The target is a DUF1844 domain-containing protein from an unclassified Candidatus Omnitrophota bacterium. The site is largely helical, with hydrophobic and polar side chains on neighbouring helices and loops along its edge. The binder is a 72-residue minibinder that meets it with two helices and an N-terminal loop. All structures and changes in binding described here are predictions, not measurements.

Target sequence: MEEKKIPDIWDVNFINFINGLGLECLMALGKLENPVTKKKESDLRQARYVIDTLDMLREKTKGNLAEDEQKILDEMLVYLKMLFVEVNQEGKDTTND

Starting binder: QDYNLSRKERRRYRSMKRKKDAKIEKMAKELADAVKKLLEEEEEEEDDDEEEVLRIVLRLMAYIIVYALFID

Each step mutates the running best, initially the starting binder, and is compared with it. Mutations always refer to binder residues.

Asp21Leu, in the first helix, ranks lower and is dropped. Asp21 hydrogen-bonds to the target's Tyr79, which a leucine side chain cannot do. The variant has no reliable placement on the target, so the missing bond is a plausible cause, though its new contacts cannot be read.

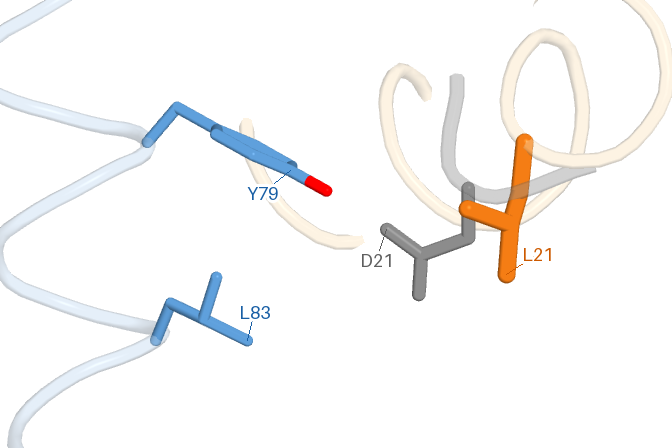
Asp21Leu near the target's Tyr79 and Leu83, with the old side chain in gray, the new one in orange and target residues in blue. Here and below, any dashes link polar atoms that lie close in one sampled model; the text goes by what most predictions agree on, which may be fewer bonds.

Lys17Glu is predicted to be damaging. Lys17 forms a salt bridge with the target's Glu86 while lying close to the target's like-charged Lys31. Reversing the charge could ease that repulsion, but it sets one acid against another at Glu86, probably the greater cost. The modelled binding mode becomes uncertain.

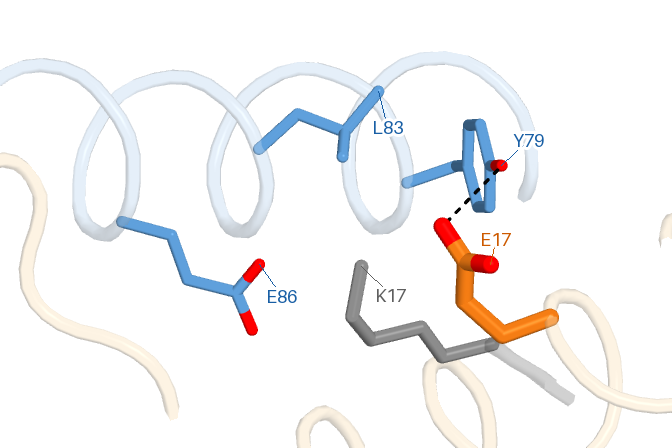
Lys17Glu with the target's Tyr79, Leu83 and Glu86.

With Leu5Phe+Phe70Tyr, the design ranks far lower. Leu5, in the N-terminal loop, rests against the target's Val78, Lys81 and Met82, while Phe70, in the second helix, meets the target's Ile72. Both replacements are larger and might crowd these surfaces, but no dependable complex emerges and neither can be singled out.

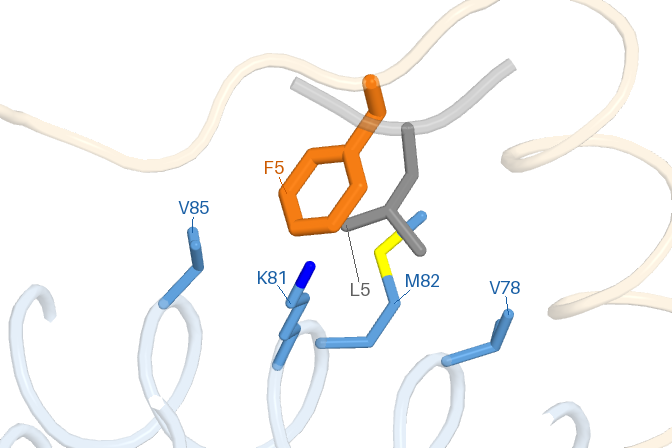
Leu5Phe beside the target's Val78, Lys81, Met82 and Val85.

Tyr3Glu is predicted to be severely damaging. Tyr3 hydrogen-bonds to the target's Arg48 and Asp52 and lies against Arg48, Ile51, Lys81 and Phe84. Glutamate lacks the ring and could bring negative charge near Asp52. The variant cannot be placed with confidence, suggesting that the tyrosine anchors this loop.

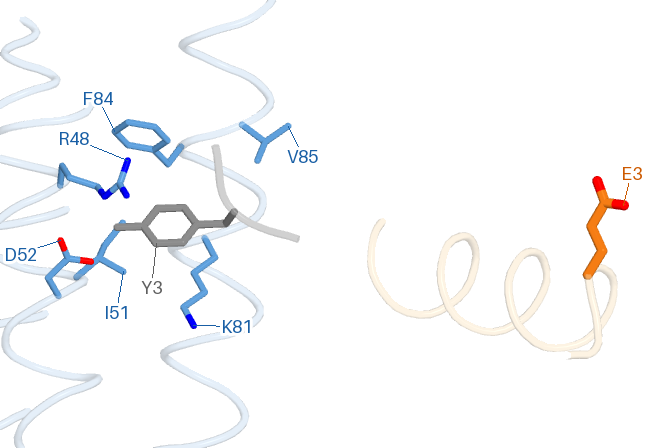
Tyr3Glu, laid onto the earlier design's pose, among the target's Arg48, Ile51, Asp52, Lys81, Phe84 and Val85.

Val66Met ranks higher and becomes the running best. From the second helix, valine reaches only the target's Asn19. Methionine keeps that contact and extends to Gly22, Leu23, Leu26 and Met76, apparently filling a hydrophobic hollow between the target's helices. The binder's Leu58, Ala62 and Ile71 also gain contacts with the target's Pro35, Leu23 and Ile15, respectively.

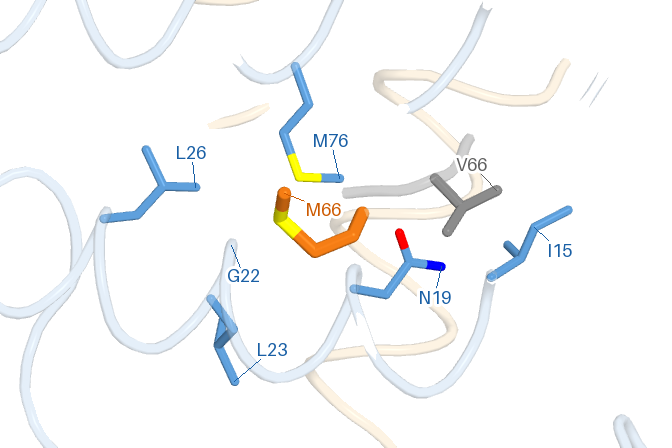
Val66Met with the target's Ile15, Asn19, Gly22, Leu23, Leu26 and Met76.

Lys17Ile ranks far lower, and no convincing arrangement of the complex is found. Isoleucine cannot maintain the salt bridge to the target's Glu86. Since both an acidic and a hydrophobic replacement fare poorly, the positive charge is likely to be what matters here.

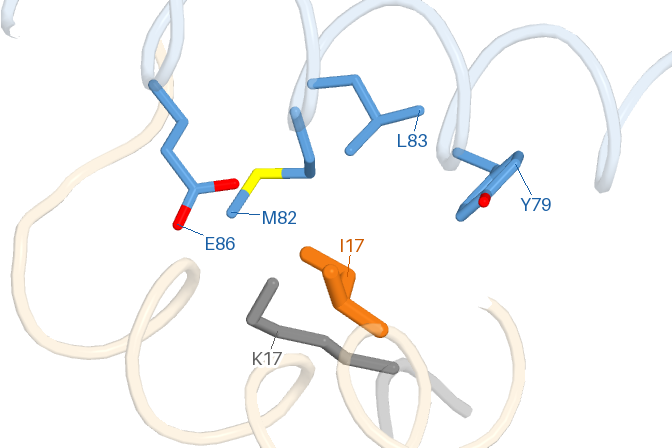
Lys17Ile near the target's Tyr79, Met82, Leu83 and Glu86.

Leu60Val is predicted to be tolerated, ranking about level, and the running best keeps leucine. Either side chain only grazes the target's Ile9, so shortening it probably costs little. A new contact between the binder's Leu58 and the target's Met27 brings no evident benefit.

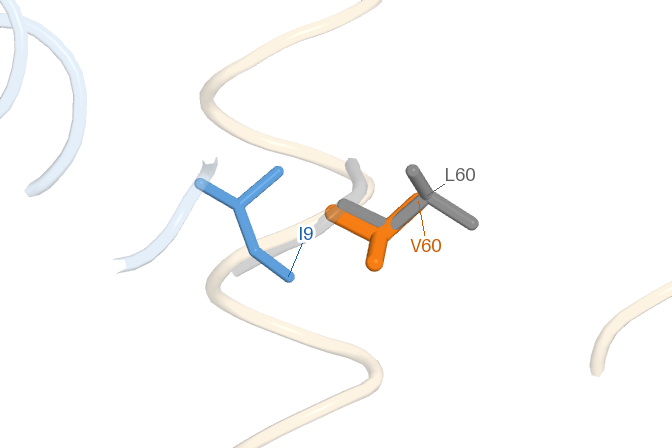
Leu60Val beside the target's Ile9.

Tyr67Asn is predicted to be advantageous and is carried forward. The bulky tyrosine merely brushes the target's Asn19, whereas asparagine hydrogen-bonds to it. A short amide, able both to donate and to accept, seems a good match for the target's own amide. Elsewhere the binder's Tyr63 gains the target's Asp8, and its Ile71 loses the target's Ile15.

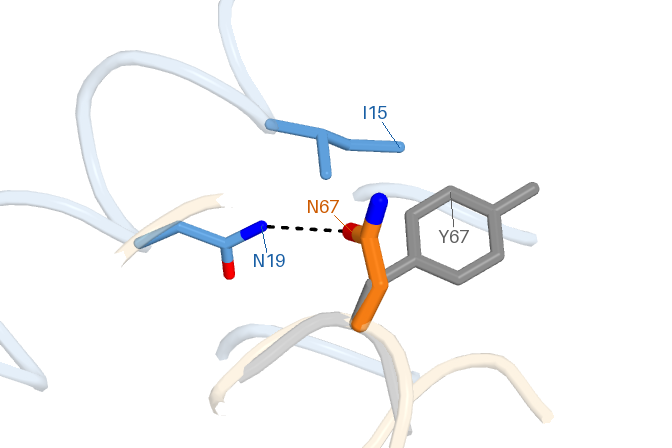
Tyr67Asn with the target's Ile15 and Asn19.

Phe70Leu ranks lower. In the running best, Phe70 spreads across the target's Glu75, Met76 and Tyr79, while leucine retains only Met76. The binder's Met16 and Lys20 also lose their contacts with Glu75, the latter a salt bridge, although its Arg12 now touches that residue. The broad ring appears to cover this patch better.

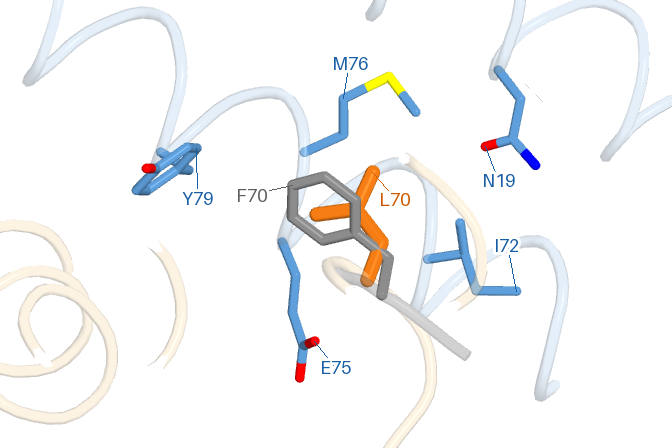
Phe70Leu among the target's Asn19, Ile72, Glu75, Met76 and Tyr79.

Met66Val, a reversion, is predicted to be damaging. Valine touches the target's Asn19 and Leu23 but falls short of Gly22, Leu26 and Met76, and the binder's Met16 and Lys20 again let go of the target's Glu75. Methionine's predicted advantage therefore holds with Asn67 present too.

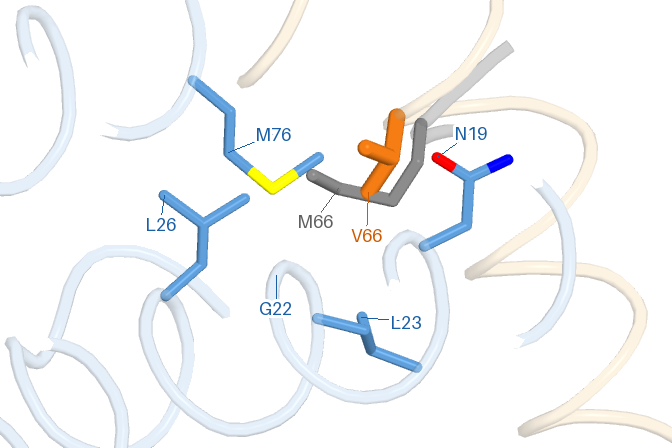
Met66Val with the target's Asn19, Gly22, Leu23, Leu26 and Met76.

After Glu9Arg, the design ranks lower. Glu9, in the first helix, leans on the target's Val78, while arginine finds no stable partner. The binder's Tyr13 gains Val78 but loses the target's Leu83 and its hydrogen bond to Glu86. That rearrangement may matter more than the contact lost at position 9 itself.

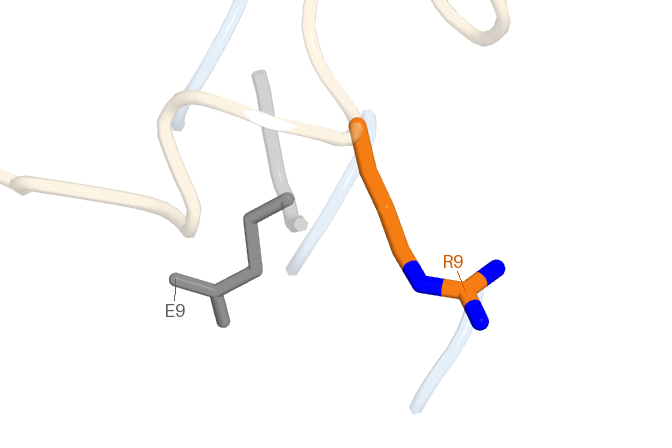
Glu9Arg, with the old binder laid onto the new pose and no target residue close enough to be drawn.

Tyr13Ile is predicted to be highly damaging. Tyrosine lies along the target's Tyr79, Met82, Leu83 and Glu86 and hydrogen-bonds to Glu86. Isoleucine, shorter and without a hydroxyl, touches just Val78 and Met82. The binder's Leu5 and Glu9 lose contacts as well, and although its Lys17 gains some, Tyr13 seems to hold this end of the helix in position.

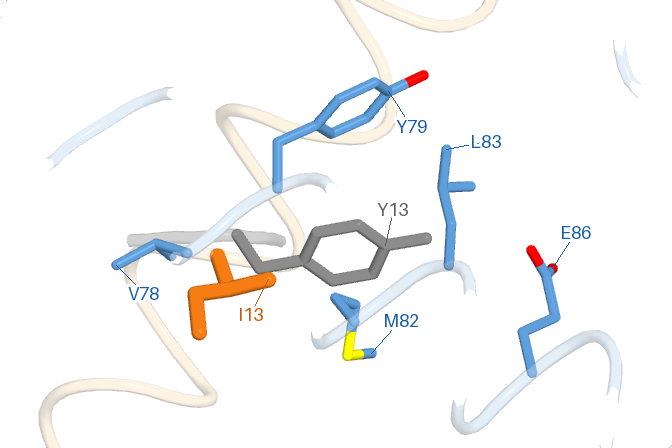
Tyr13Ile against the target's Val78, Tyr79, Met82, Leu83 and Glu86.

Glu30Ile+Ile71Leu ranks higher, and both mutations enter the running best. Position 30, in the first helix, has no lasting target contact before or after. Position 71, in the C-terminal loop, meets the target's Ile72 either way, and the binder's Leu60 loses touch with the target's Ile9. The contacts do not explain the gain, and neither mutation can be credited alone.

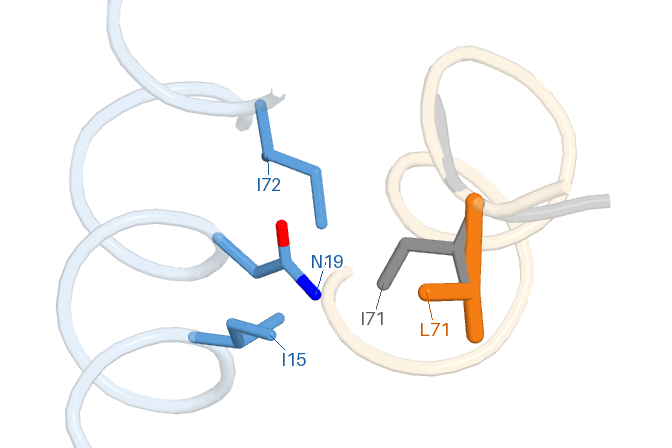
Ile71Leu near the target's Ile15, Asn19 and Ile72.

Ile24Leu is predicted to be advantageous and joins the running best. Both side chains contact the target's Leu26 and Leu32, and leucine gives up a contact with Tyr79, so added contact is not the explanation. Leucine generally suits a helix better than β-branched isoleucine, which may help the first helix sit against this hydrophobic patch.

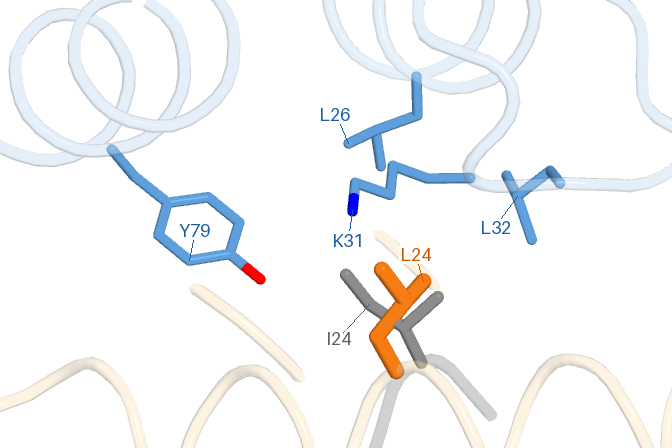
Ile24Leu with the target's Leu26, Lys31, Leu32 and Tyr79.

Ser15Lys+Met66Phe ranks far lower. Neither serine nor lysine at position 15 engages the target consistently. Phe66 reaches the same target residues as methionine, but the binder's Asn67 loses its hydrogen bond to the target's Asn19. A rigid ring may fit the hollow awkwardly and displace its neighbour, though a contribution from Lys15 cannot be excluded.

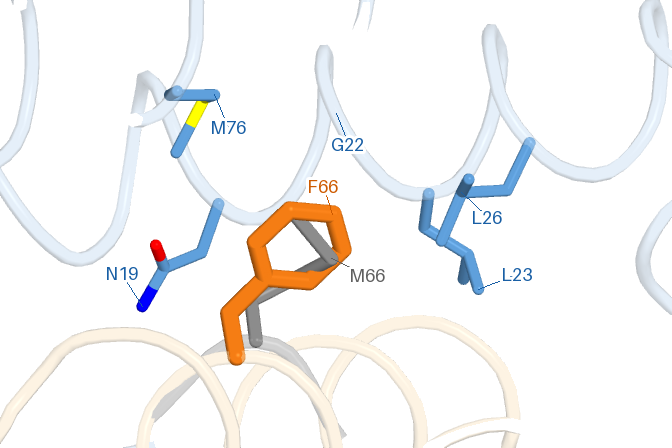
Met66Phe among the target's Asn19, Gly22, Leu23, Leu26 and Met76.

Lys20Ala+Met66Leu is predicted to be strongly damaging. Ala20 still touches the target's Tyr79, as lysine does, while Leu66 keeps most of methionine's partners but misses the target's Met76. The binder's Asp21 loses its hydrogen bond to Tyr79 and its Leu24 loses the target's Leu26. A new salt bridge from the binder's Arg12 to the target's Glu75 does not make up the difference. Either shortened side chain, or both, could be responsible.

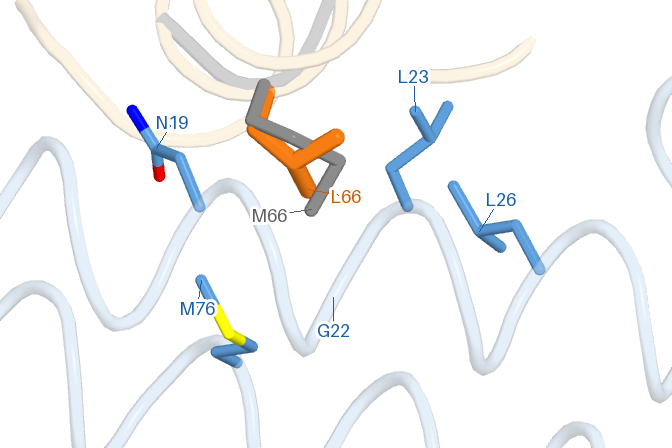
Met66Leu with the target's Asn19, Gly22, Leu23, Leu26 and Met76.

Leu39Arg ranks lower. Leu39, in the first helix, has no persistent contact with the target, whereas arginine comes up against the target's Lys38. The new contact brings positive charges together, and their repulsion is a likely cause of the decline.

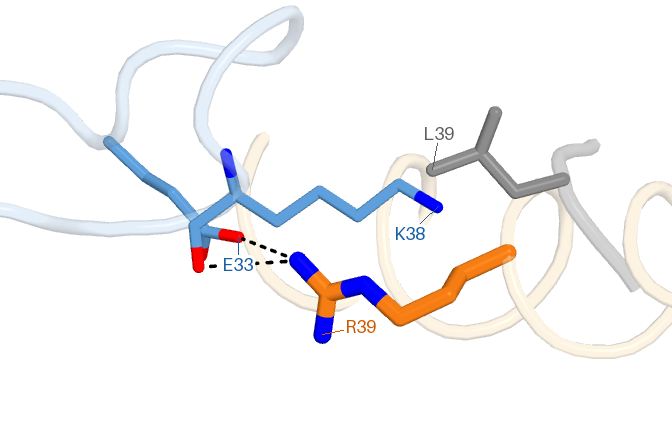
Leu39Arg, with the old binder laid onto the new pose, near the target's Glu33 and Lys38.

Asn67Asp is predicted to be damaging. Asparagine hydrogen-bonds to the target's Asn19, while aspartate scarcely reaches it. The side chains are nearly the same size, so the loss probably reflects chemistry: aspartate cannot donate a hydrogen bond, and its charge is costly to shield from water.

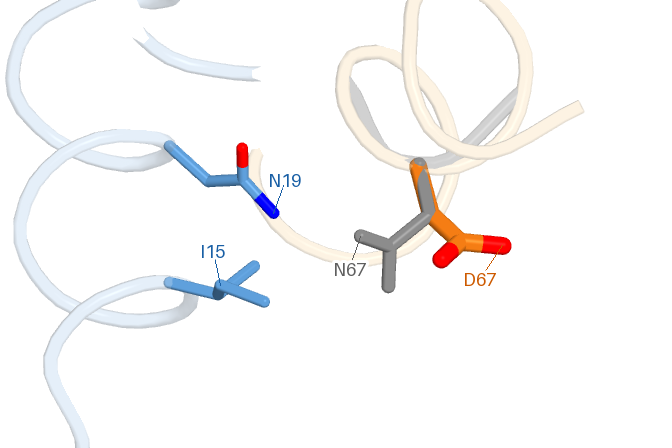
Asn67Asp beside the target's Ile15 and Asn19.

The best design overall carries Ile24Leu+Glu30Ile+Val66Met+Tyr67Asn+Ile71Leu. It ranks far higher than the starting binder, and its interface is predicted with confidence.

Final binder: QDYNLSRKERRRYRSMKRKKDAKLEKMAKILADAVKKLLEEEEEEEDDDEEEVLRIVLRLMAYIIMNALFLD

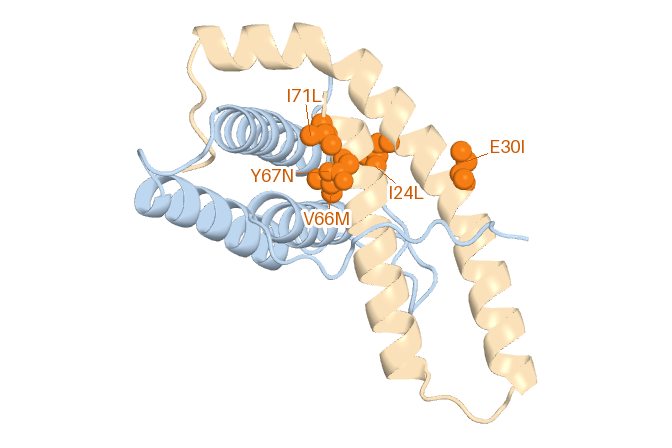
The whole final complex, with the target in pale blue, the binder in pale orange and side chains that differ from the start as orange spheres.

For this target, the predictions favor anchors that combine an aromatic ring with a hydrogen-bonding group. The binder's Tyr3 sits among the target's Arg48, Ile51, Asp52, Lys81 and Phe84, and its Tyr13 covers the target's Tyr79 and Met82 while bonding to Glu86. Around them, the favored polar partners are a positive charge at binder position 17 for Glu86, aspartate at 21 for Tyr79, and a neutral amide at 67 for the target's Asn19.

On the hydrophobic surfaces, the predictions favor a long, flexible methionine at binder position 66, reaching the target's Leu23, Leu26 and Met76. They also favor phenylalanine over leucine at 70, across the target's Glu75, Met76 and Tyr79, and leucine at 24, against its Leu26 and Leu32. Binder position 60 accepts either leucine or valine, and Ile30 and Leu71 are supported only as a pair.

The changes predicted to weaken binding, and so worth avoiding, are replacing the anchor tyrosines, removing the polar partners, shrinking position 66 to valine or 70 to leucine, and placing arginine at 9 or at 39, where it meets the target's Lys38. Phenylalanine or leucine at 66, phenylalanine at 5 and tyrosine at 70 also warrant caution, though each is seen only alongside a second mutation.